Q: The target is 16S rRNA (Guanine(966)-N(2))-methyltransferase RsmD, from Phycisphaerae.

Target sequence: MSLRIIAGDHRGRMLKTPPESLATRPYPARVREALFSILRGWWEDAKVVDVFCGVGSVGLEAISRGAREAFFVEQDRRVANLLQENIESMDCSDRAEVLRADAFSPLVRLRLGQDCDIVSLDPPYAMMQDEETLAKVLEASMGYASCLRPGGWFVLRTPVDPEHTPHDIDGLLGPEVHTYGRDMFVLLYQRPPEGDDGEG

Starting binder sequence: EEYALLKQSQALDVLKAGDNNNMPKAELEAKKAAAKVWLEKVKKAKSKAKSKEVAEFMENMIEIIEKMIKKYEKQLAAQ

Here is the predicted structure of the unmutated complex.
Amino acid sequence: MSLRIIAGDHRGRMLKTPPESLATRPYPARVREALFSILRGWWEDAKVVDVFCGVGSVGLEAISRGAREAFFVEQDRRVANLLQENIESMDCSDRAEVLRADAFSPLVRLRLGQDCDIVSLDPPYAMMQDEETLAKVLEASMGYASCLRPGGWFVLRTPVDPEHTPHDIDGLLGPEVHTYGRDMFVLLYQRPPEGDDGEG
Amino acid sequence: EEYALLKQSQALDVLKAGDNNNMPKAELEAKKAAAKVWLEKVKKAKSKAKSKEVAEFMENMIEIIEKMIKKYEKQLAAQ
């Protein structure tokens, strides 16, 4: 399956993808385009975090569309090496930082700060389909939400229907649910903006 | 120990400040030298790590700094 940057400064660039044994399930091009369109106006000059990033299709698309900086969290060394090759081929190393780490480790978030504009989590579908690991993802999401500046966006992709299984994240507004076919949901949450306007 | 990790993350932010693809040779050389000094400090801190999680955090920092040094070297060679 080929994977290409859709728009921006690097439009049309093909991203290196792992062999079948390491294959991840990136956003289909149509769904990735929709995500970037929904958050139009938020990508330019943004600090973006791409968690469970794979070869970086979300974070690299953001860089192509003018993001100031992207952090990529990916635990597998082999996938992270492909990500690094994609970063180098796009000549965006000064705007990209790879954190080869367990996405569930709270120590990873020490590196991310508290001024992120957009945080995206794209966990393996198996984690979302298992009750115990789904709960861990939602708990970790609260931690990643604390990395957002007030008014920032949190994005979660899930195969599990939010109408049947709650995906609420304490402290965030939403989710706003976007449905793509039977088993793909893109959930948008927002950190409340009033914390940054002089109110505590 | 968490305080030390925050200090290391903050130092990396200071080191990266102002990085871009158009830095003059003198700035690149100064940043490379500073990165090498900091790399040795983080390696020493890693050797003192009391937990596997802290050691892995320090290893991530080392990897980031090493990539920064390579980037500065490439930019210097291109000038």

A: Every structure and binding effect described here is a computational prediction, not a measurement.

Q: In the first round, tell me if changing the binder's E to K at position 2, L to K at 12 and N to D at 60 compromises binding.

A: Yes, predicted binding is severely compromised. In the starting binder, E2 grazes target L110, L12 rests against target R111, and N60 hydrogen-bonds to the backbone of target R100. The variant cannot be placed reliably, so its contacts are unknown. A lysine beside R111 could be repelled, but this round cannot separate the three changes. The start remains the running best.

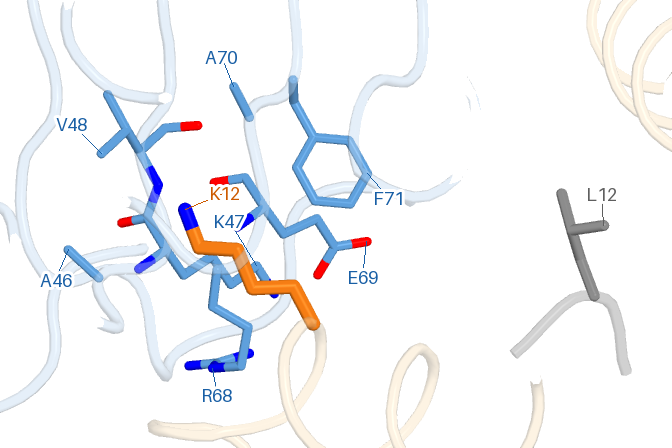
L to K at binder position 12, overlaid on the earlier pose, with the old side chain gray, the new one orange and target residues including K47, R68 and E69 blue. Only one of the repeated predictions is pictured each time, with dashes for its possible hydrogen bonds; only those that persist from model to model count as bonds in the text.

Q: Would S to K at position 51, N to D at 60 and Q to K at 75 leave it binding any differently from the running best?

A: Yes, far more weakly in the prediction, so all three are dropped. Binder S51, in a loop, and Q75, in helix 3, have no lasting target contact to lose. That makes the replacement of N60 a suspect, though with no dependable pose for the variant, the cause stays open.

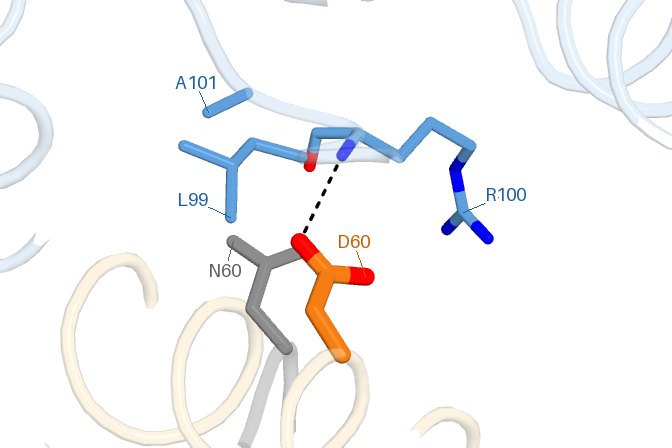
N to D at binder position 60, with target L99, R100 and A101.

Q: Does combining L to W at position 5, E to V at 53 and K to Y at 67 compromise recognition of the target?

A: Yes, predicted recognition suffers badly. Beforehand, binder L5 nestles against target L107 and L110, E53 brushes target L107, and K67 lies against target Q84. The larger aromatic side chains may not fit, but no reliable arrangement emerges to confirm that.

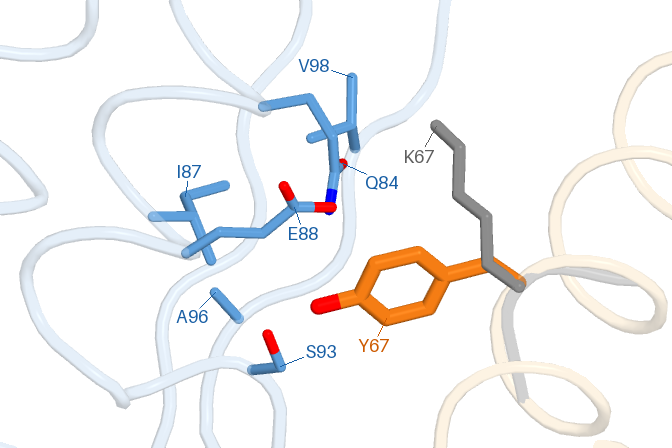
K to Y at binder position 67, overlaid on the earlier pose, with target residues including Q84, I87 and E88.

Q: Tell me if F to M at position 57 alone compromises binding.

A: Yes, modelled binding is much weaker. Binder F57, in helix 3, sits against target L107 and L110, and with methionine the binder has no clear placement. Both side chains are hydrophobic, which suggests that the flat, rigid shape of the ring matters too. The start still stands.

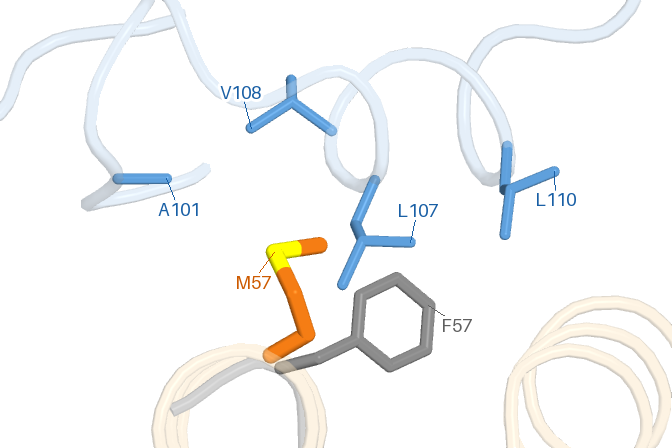
F to M at binder position 57, with target A101, L107, V108 and L110.

Q: Would S to Y at position 9 make the binder hold the target any differently?

A: Yes, it is predicted to bind far more strongly, and this becomes the running best. Binder S9, in helix 1, hydrogen-bonds to target R111 and the backbone of L110. Tyrosine instead lies against R111, and an aromatic ring plausibly offers arginine a broad, favorable surface. Elsewhere, binder E2 gains contact with target L107, binder F57 trades target L110 for A101 and S105, and binder L12 eases away from R111.

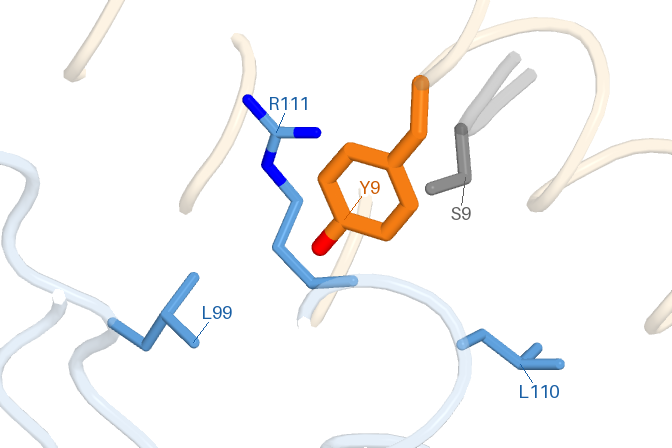
S to Y at binder position 9, with target L99, L110 and R111.

Q: With Y9 carried forward, does F to W at position 57 compromise recognition?

A: Yes, computed recognition falls sharply. Binder F57 fits among target A101, S105, L107 and V108, whereas the tryptophan variant has no trustworthy pose. The double ring is probably too large for that space, so being aromatic is not enough.

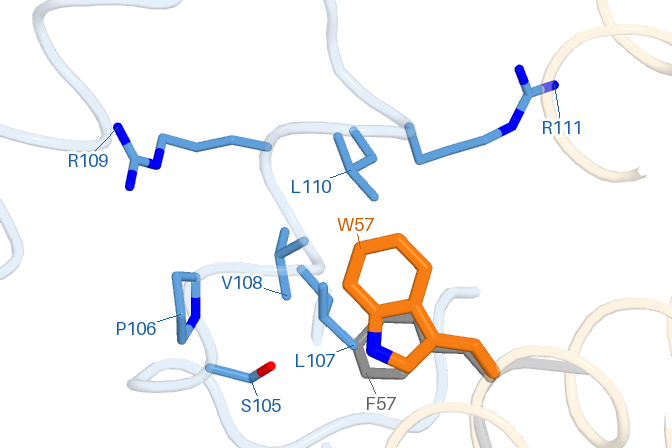
F to W at binder position 57, overlaid on the earlier pose, with target S105 through R111.

Q: Tell me if E to K at position 2, D to A at 13 and F to I at 57 compromise binding.

A: Yes, predicted binding is far weaker. Binder K2 keeps the contact with target L107 and also meets L110, but A13 cannot make the salt bridge D13 forms with target R111, and I57 retains only L107 of phenylalanine's partners. The binder shifts, gaining some contacts while its K16 loses a salt bridge to target E97. Lost charge pairing and poorer packing may both contribute.

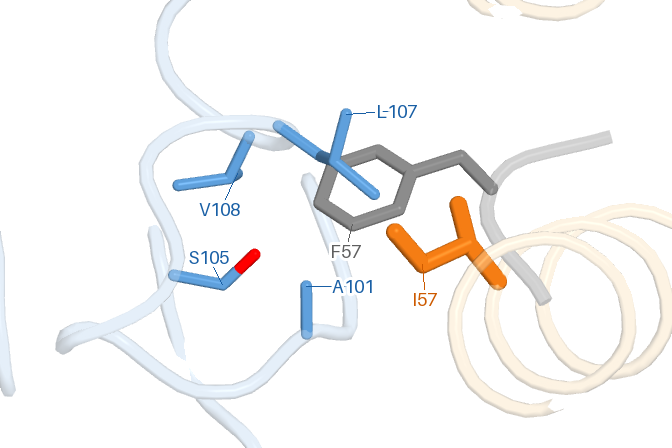
F to I at binder position 57, with target A101, S105, L107 and V108.

Q: Would L to K at position 12, on its own, make any difference to binding?

A: Yes, binding is expected to be much weaker. Binder L12 only skims target E97 and R111, and the variant cannot be positioned with confidence, so contacts do not explain the size of the loss. An added positive charge near target R111 and binder K16 may be unfavorable.

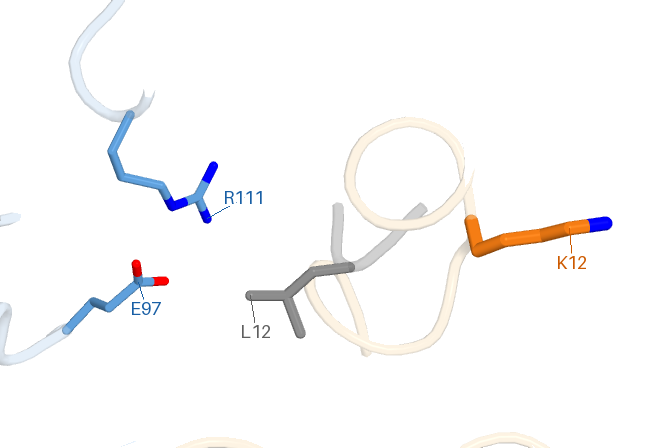
L to K at binder position 12, overlaid on the earlier pose, with target E97 and R111.

Q: Does K to S at position 16 compromise recognition of the target?

A: Yes, heavily, according to the prediction. Binder K16, in helix 1, forms a salt bridge with target E97 while sitting near the like charge of R111. The short serine steadily reaches neither, and binder N60 and K71 lose contact with target L99 and S93, respectively. The bridge appears to be worth more than the repulsion costs.

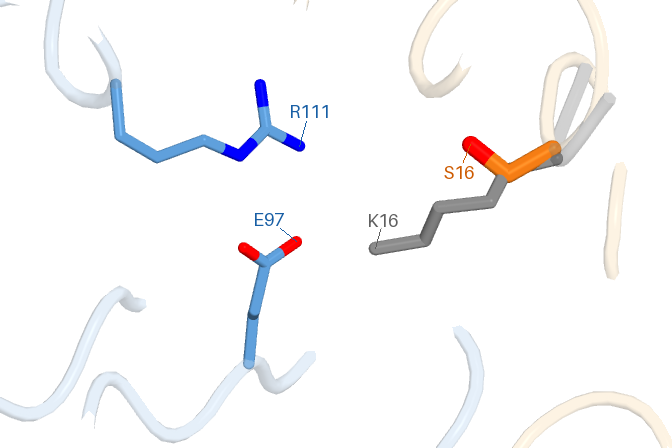
K to S at binder position 16, with target E97 and R111.

Q: Tell me if N to D at position 21, N to D at 60 and E to D at 63 compromise binding.

A: Yes, modelled binding drops steeply. Binder N21, in a loop, hydrogen-bonds to target D91, and aspartate loses that contact, perhaps through repulsion. At position 60, the hydrogen bond moves from the backbone of target V98 to that of R100, and packing against L99 and R100 disappears. Binder E63 bridges to target R77 and R100, but D63, with the same charge and one carbon less, seems unable to reach them. Each change's share of the loss is unknown.

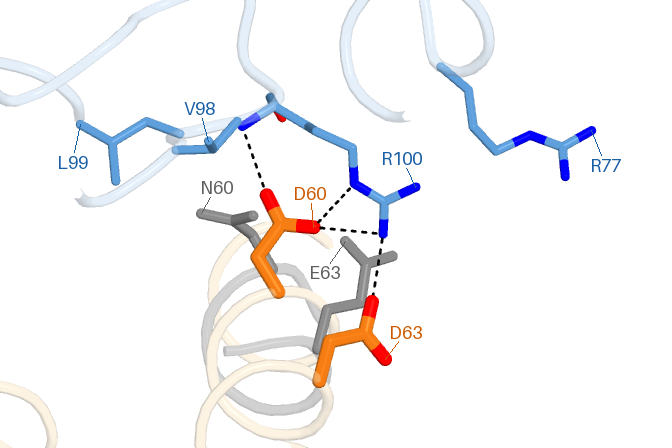
N to D at binder position 60 and E to D at 63, with target R77, V98, L99 and R100.

Q: Would F to H at position 57, I to L at 64 and K to R at 67 leave it binding differently from the running best?

A: Yes, far more weakly, as computed. In the running best, these helix 3 residues meet the target's L107 patch, E97 and Q84, respectively. The variant's placement is too uncertain to give contacts. Polar histidine in a mostly hydrophobic patch is a plausible cause, given the other replacements of F57, but it is not isolated here.

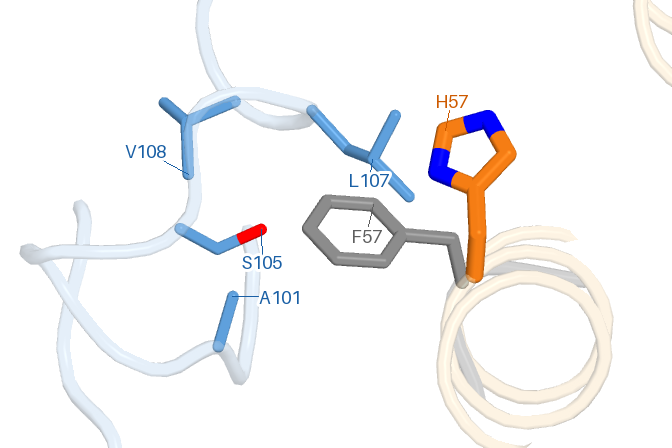
F to H at binder position 57, overlaid on the earlier pose, with target A101, S105, L107 and V108.

Q: Do K to S at position 50, E to D at 63 and I to L at 64 compromise recognition?

A: Yes, predicted recognition is much poorer. The binder's loop position 50 makes no steady contact either way, and L64 touches target E97 as isoleucine does. D63 again loses the bridges to target R77 and R100, and the binder shifts, giving up contacts with target L107, L110 and D91. The shortened acid is the likeliest explanation, though it does not come alone.

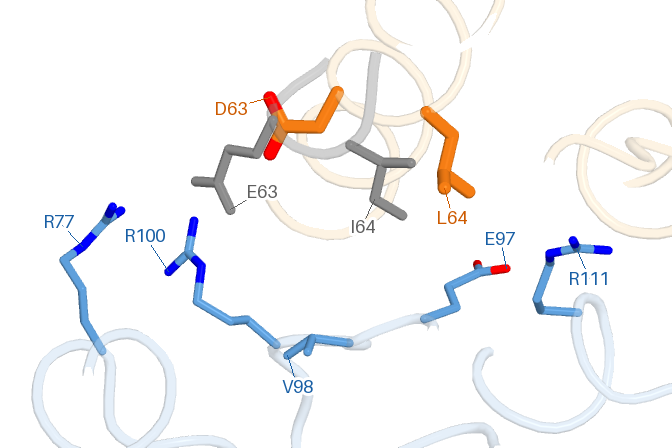
I to L at binder position 64 and E to D at 63, with target residues including R77, E97 and R100.

Q: Tell me if K to R at position 32 compromises binding.

A: No, predicted binding is essentially intact. This position is in the binder's helix 2, where neither side chain engages the target, and the charge is preserved. With no clear gain, the running best keeps K32.

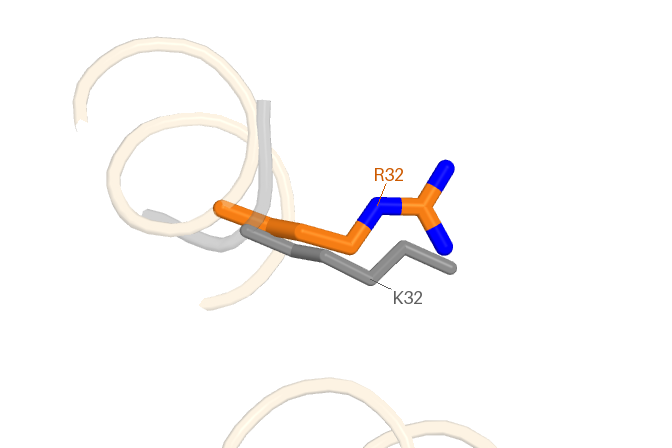
K to R at binder position 32, with no target residue near enough to draw.

Q: Would K to R at position 67 by itself alter binding?

A: Yes, it is predicted to bind more strongly, making this the running best. Binder R67 keeps lysine's contact with target Q84 and adds a salt bridge to E88, although binder K71 loses contact with target S93. Arginine's longer reach and broader charged tip may let it meet both partners. Its earlier appearance alongside H57 and L64 shows how a group of changes can hide a useful one.

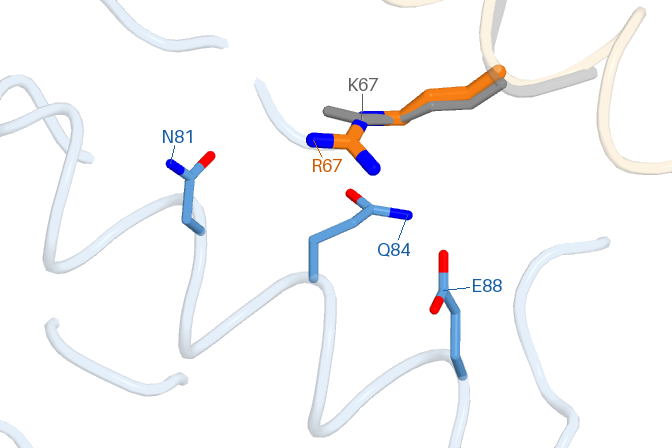
K to R at binder position 67, with target N81, Q84 and E88.

Q: With Y9 and R67 in place, do D to N at position 19, W to L at 38 and I to L at 64 compromise recognition?

A: No, predicted recognition improves, and all three are kept. The binder's loop residue D19 only grazes target D94, while N19 settles against it, possibly because a like charge is gone. Position 38, in helix 2, has no steady target contact before or after, and position 64 still meets target E97. Elsewhere, binder L6 gains contact with target L110 and binder K16 adds a bridge to target E69, while a few contacts lapse, including binder F57's with target S105. No single change can take the credit.

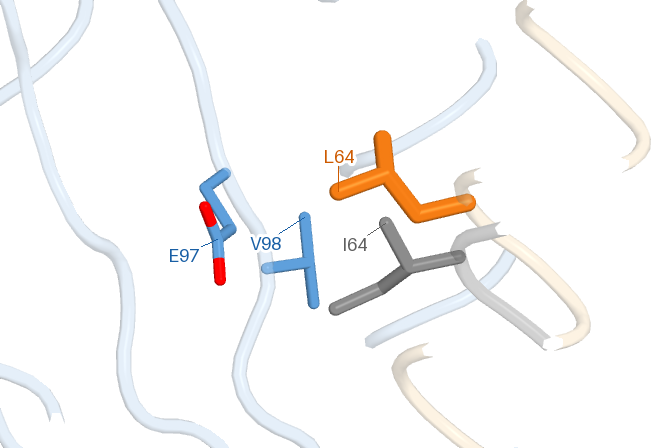
I to L at binder position 64, with target E97 and V98.

Q: Which design is best overall?

A: The one carrying Y9, N19, L38, L64 and R67, which is predicted to bind far better than the start, with a confidently modelled interface.

Its sequence: EEYALLKQYQALDVLKAGNNNNMPKAELEAKKAAAKVLLEKVKKAKSKAKSKEVAEFMENMIELIERMIKKYEKQLAAQ

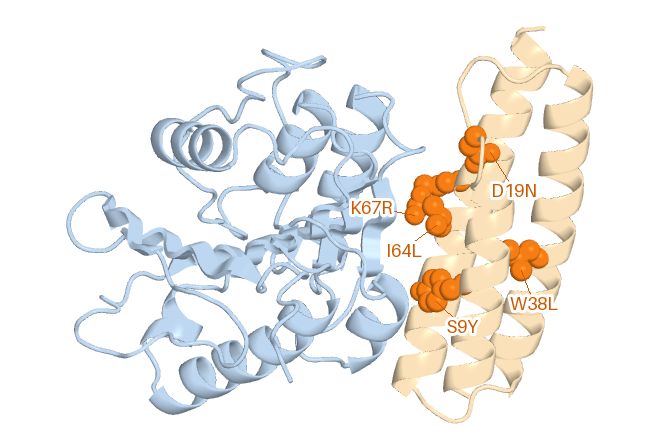
The whole final complex, with the target pale blue, the binder pale orange and side chains that differ from the start as orange spheres.

Q: What does this target want from a binder?

A: In helix 1, the predictions favor tyrosine at position 9 against target R111, and lysine at 16 pairing with target E69 and E97. Binder D13 also bridges to R111, and leucines at 5 and 6 cover target L110, though none of these three is varied alone.

In helix 3, they favor phenylalanine at 57 against target A101, L107 and V108, and arginine at 67 beside target Q84, although its bridge to E88 is absent from the final model. Grouped changes suggest keeping asparagine at 60 for the target's backbone and glutamate at 63 to reach target R77 and R100. Around the target's acidic D91 and D94, the final binder offers neutral N19 and N21 and positive K71.

The predictions argue against methionine or tryptophan at 57, lysine at 12 and serine at 16. Less certainly, since they appear only in combinations, isoleucine or histidine at 57 and aspartate at 21, 60 or 63 are also best avoided.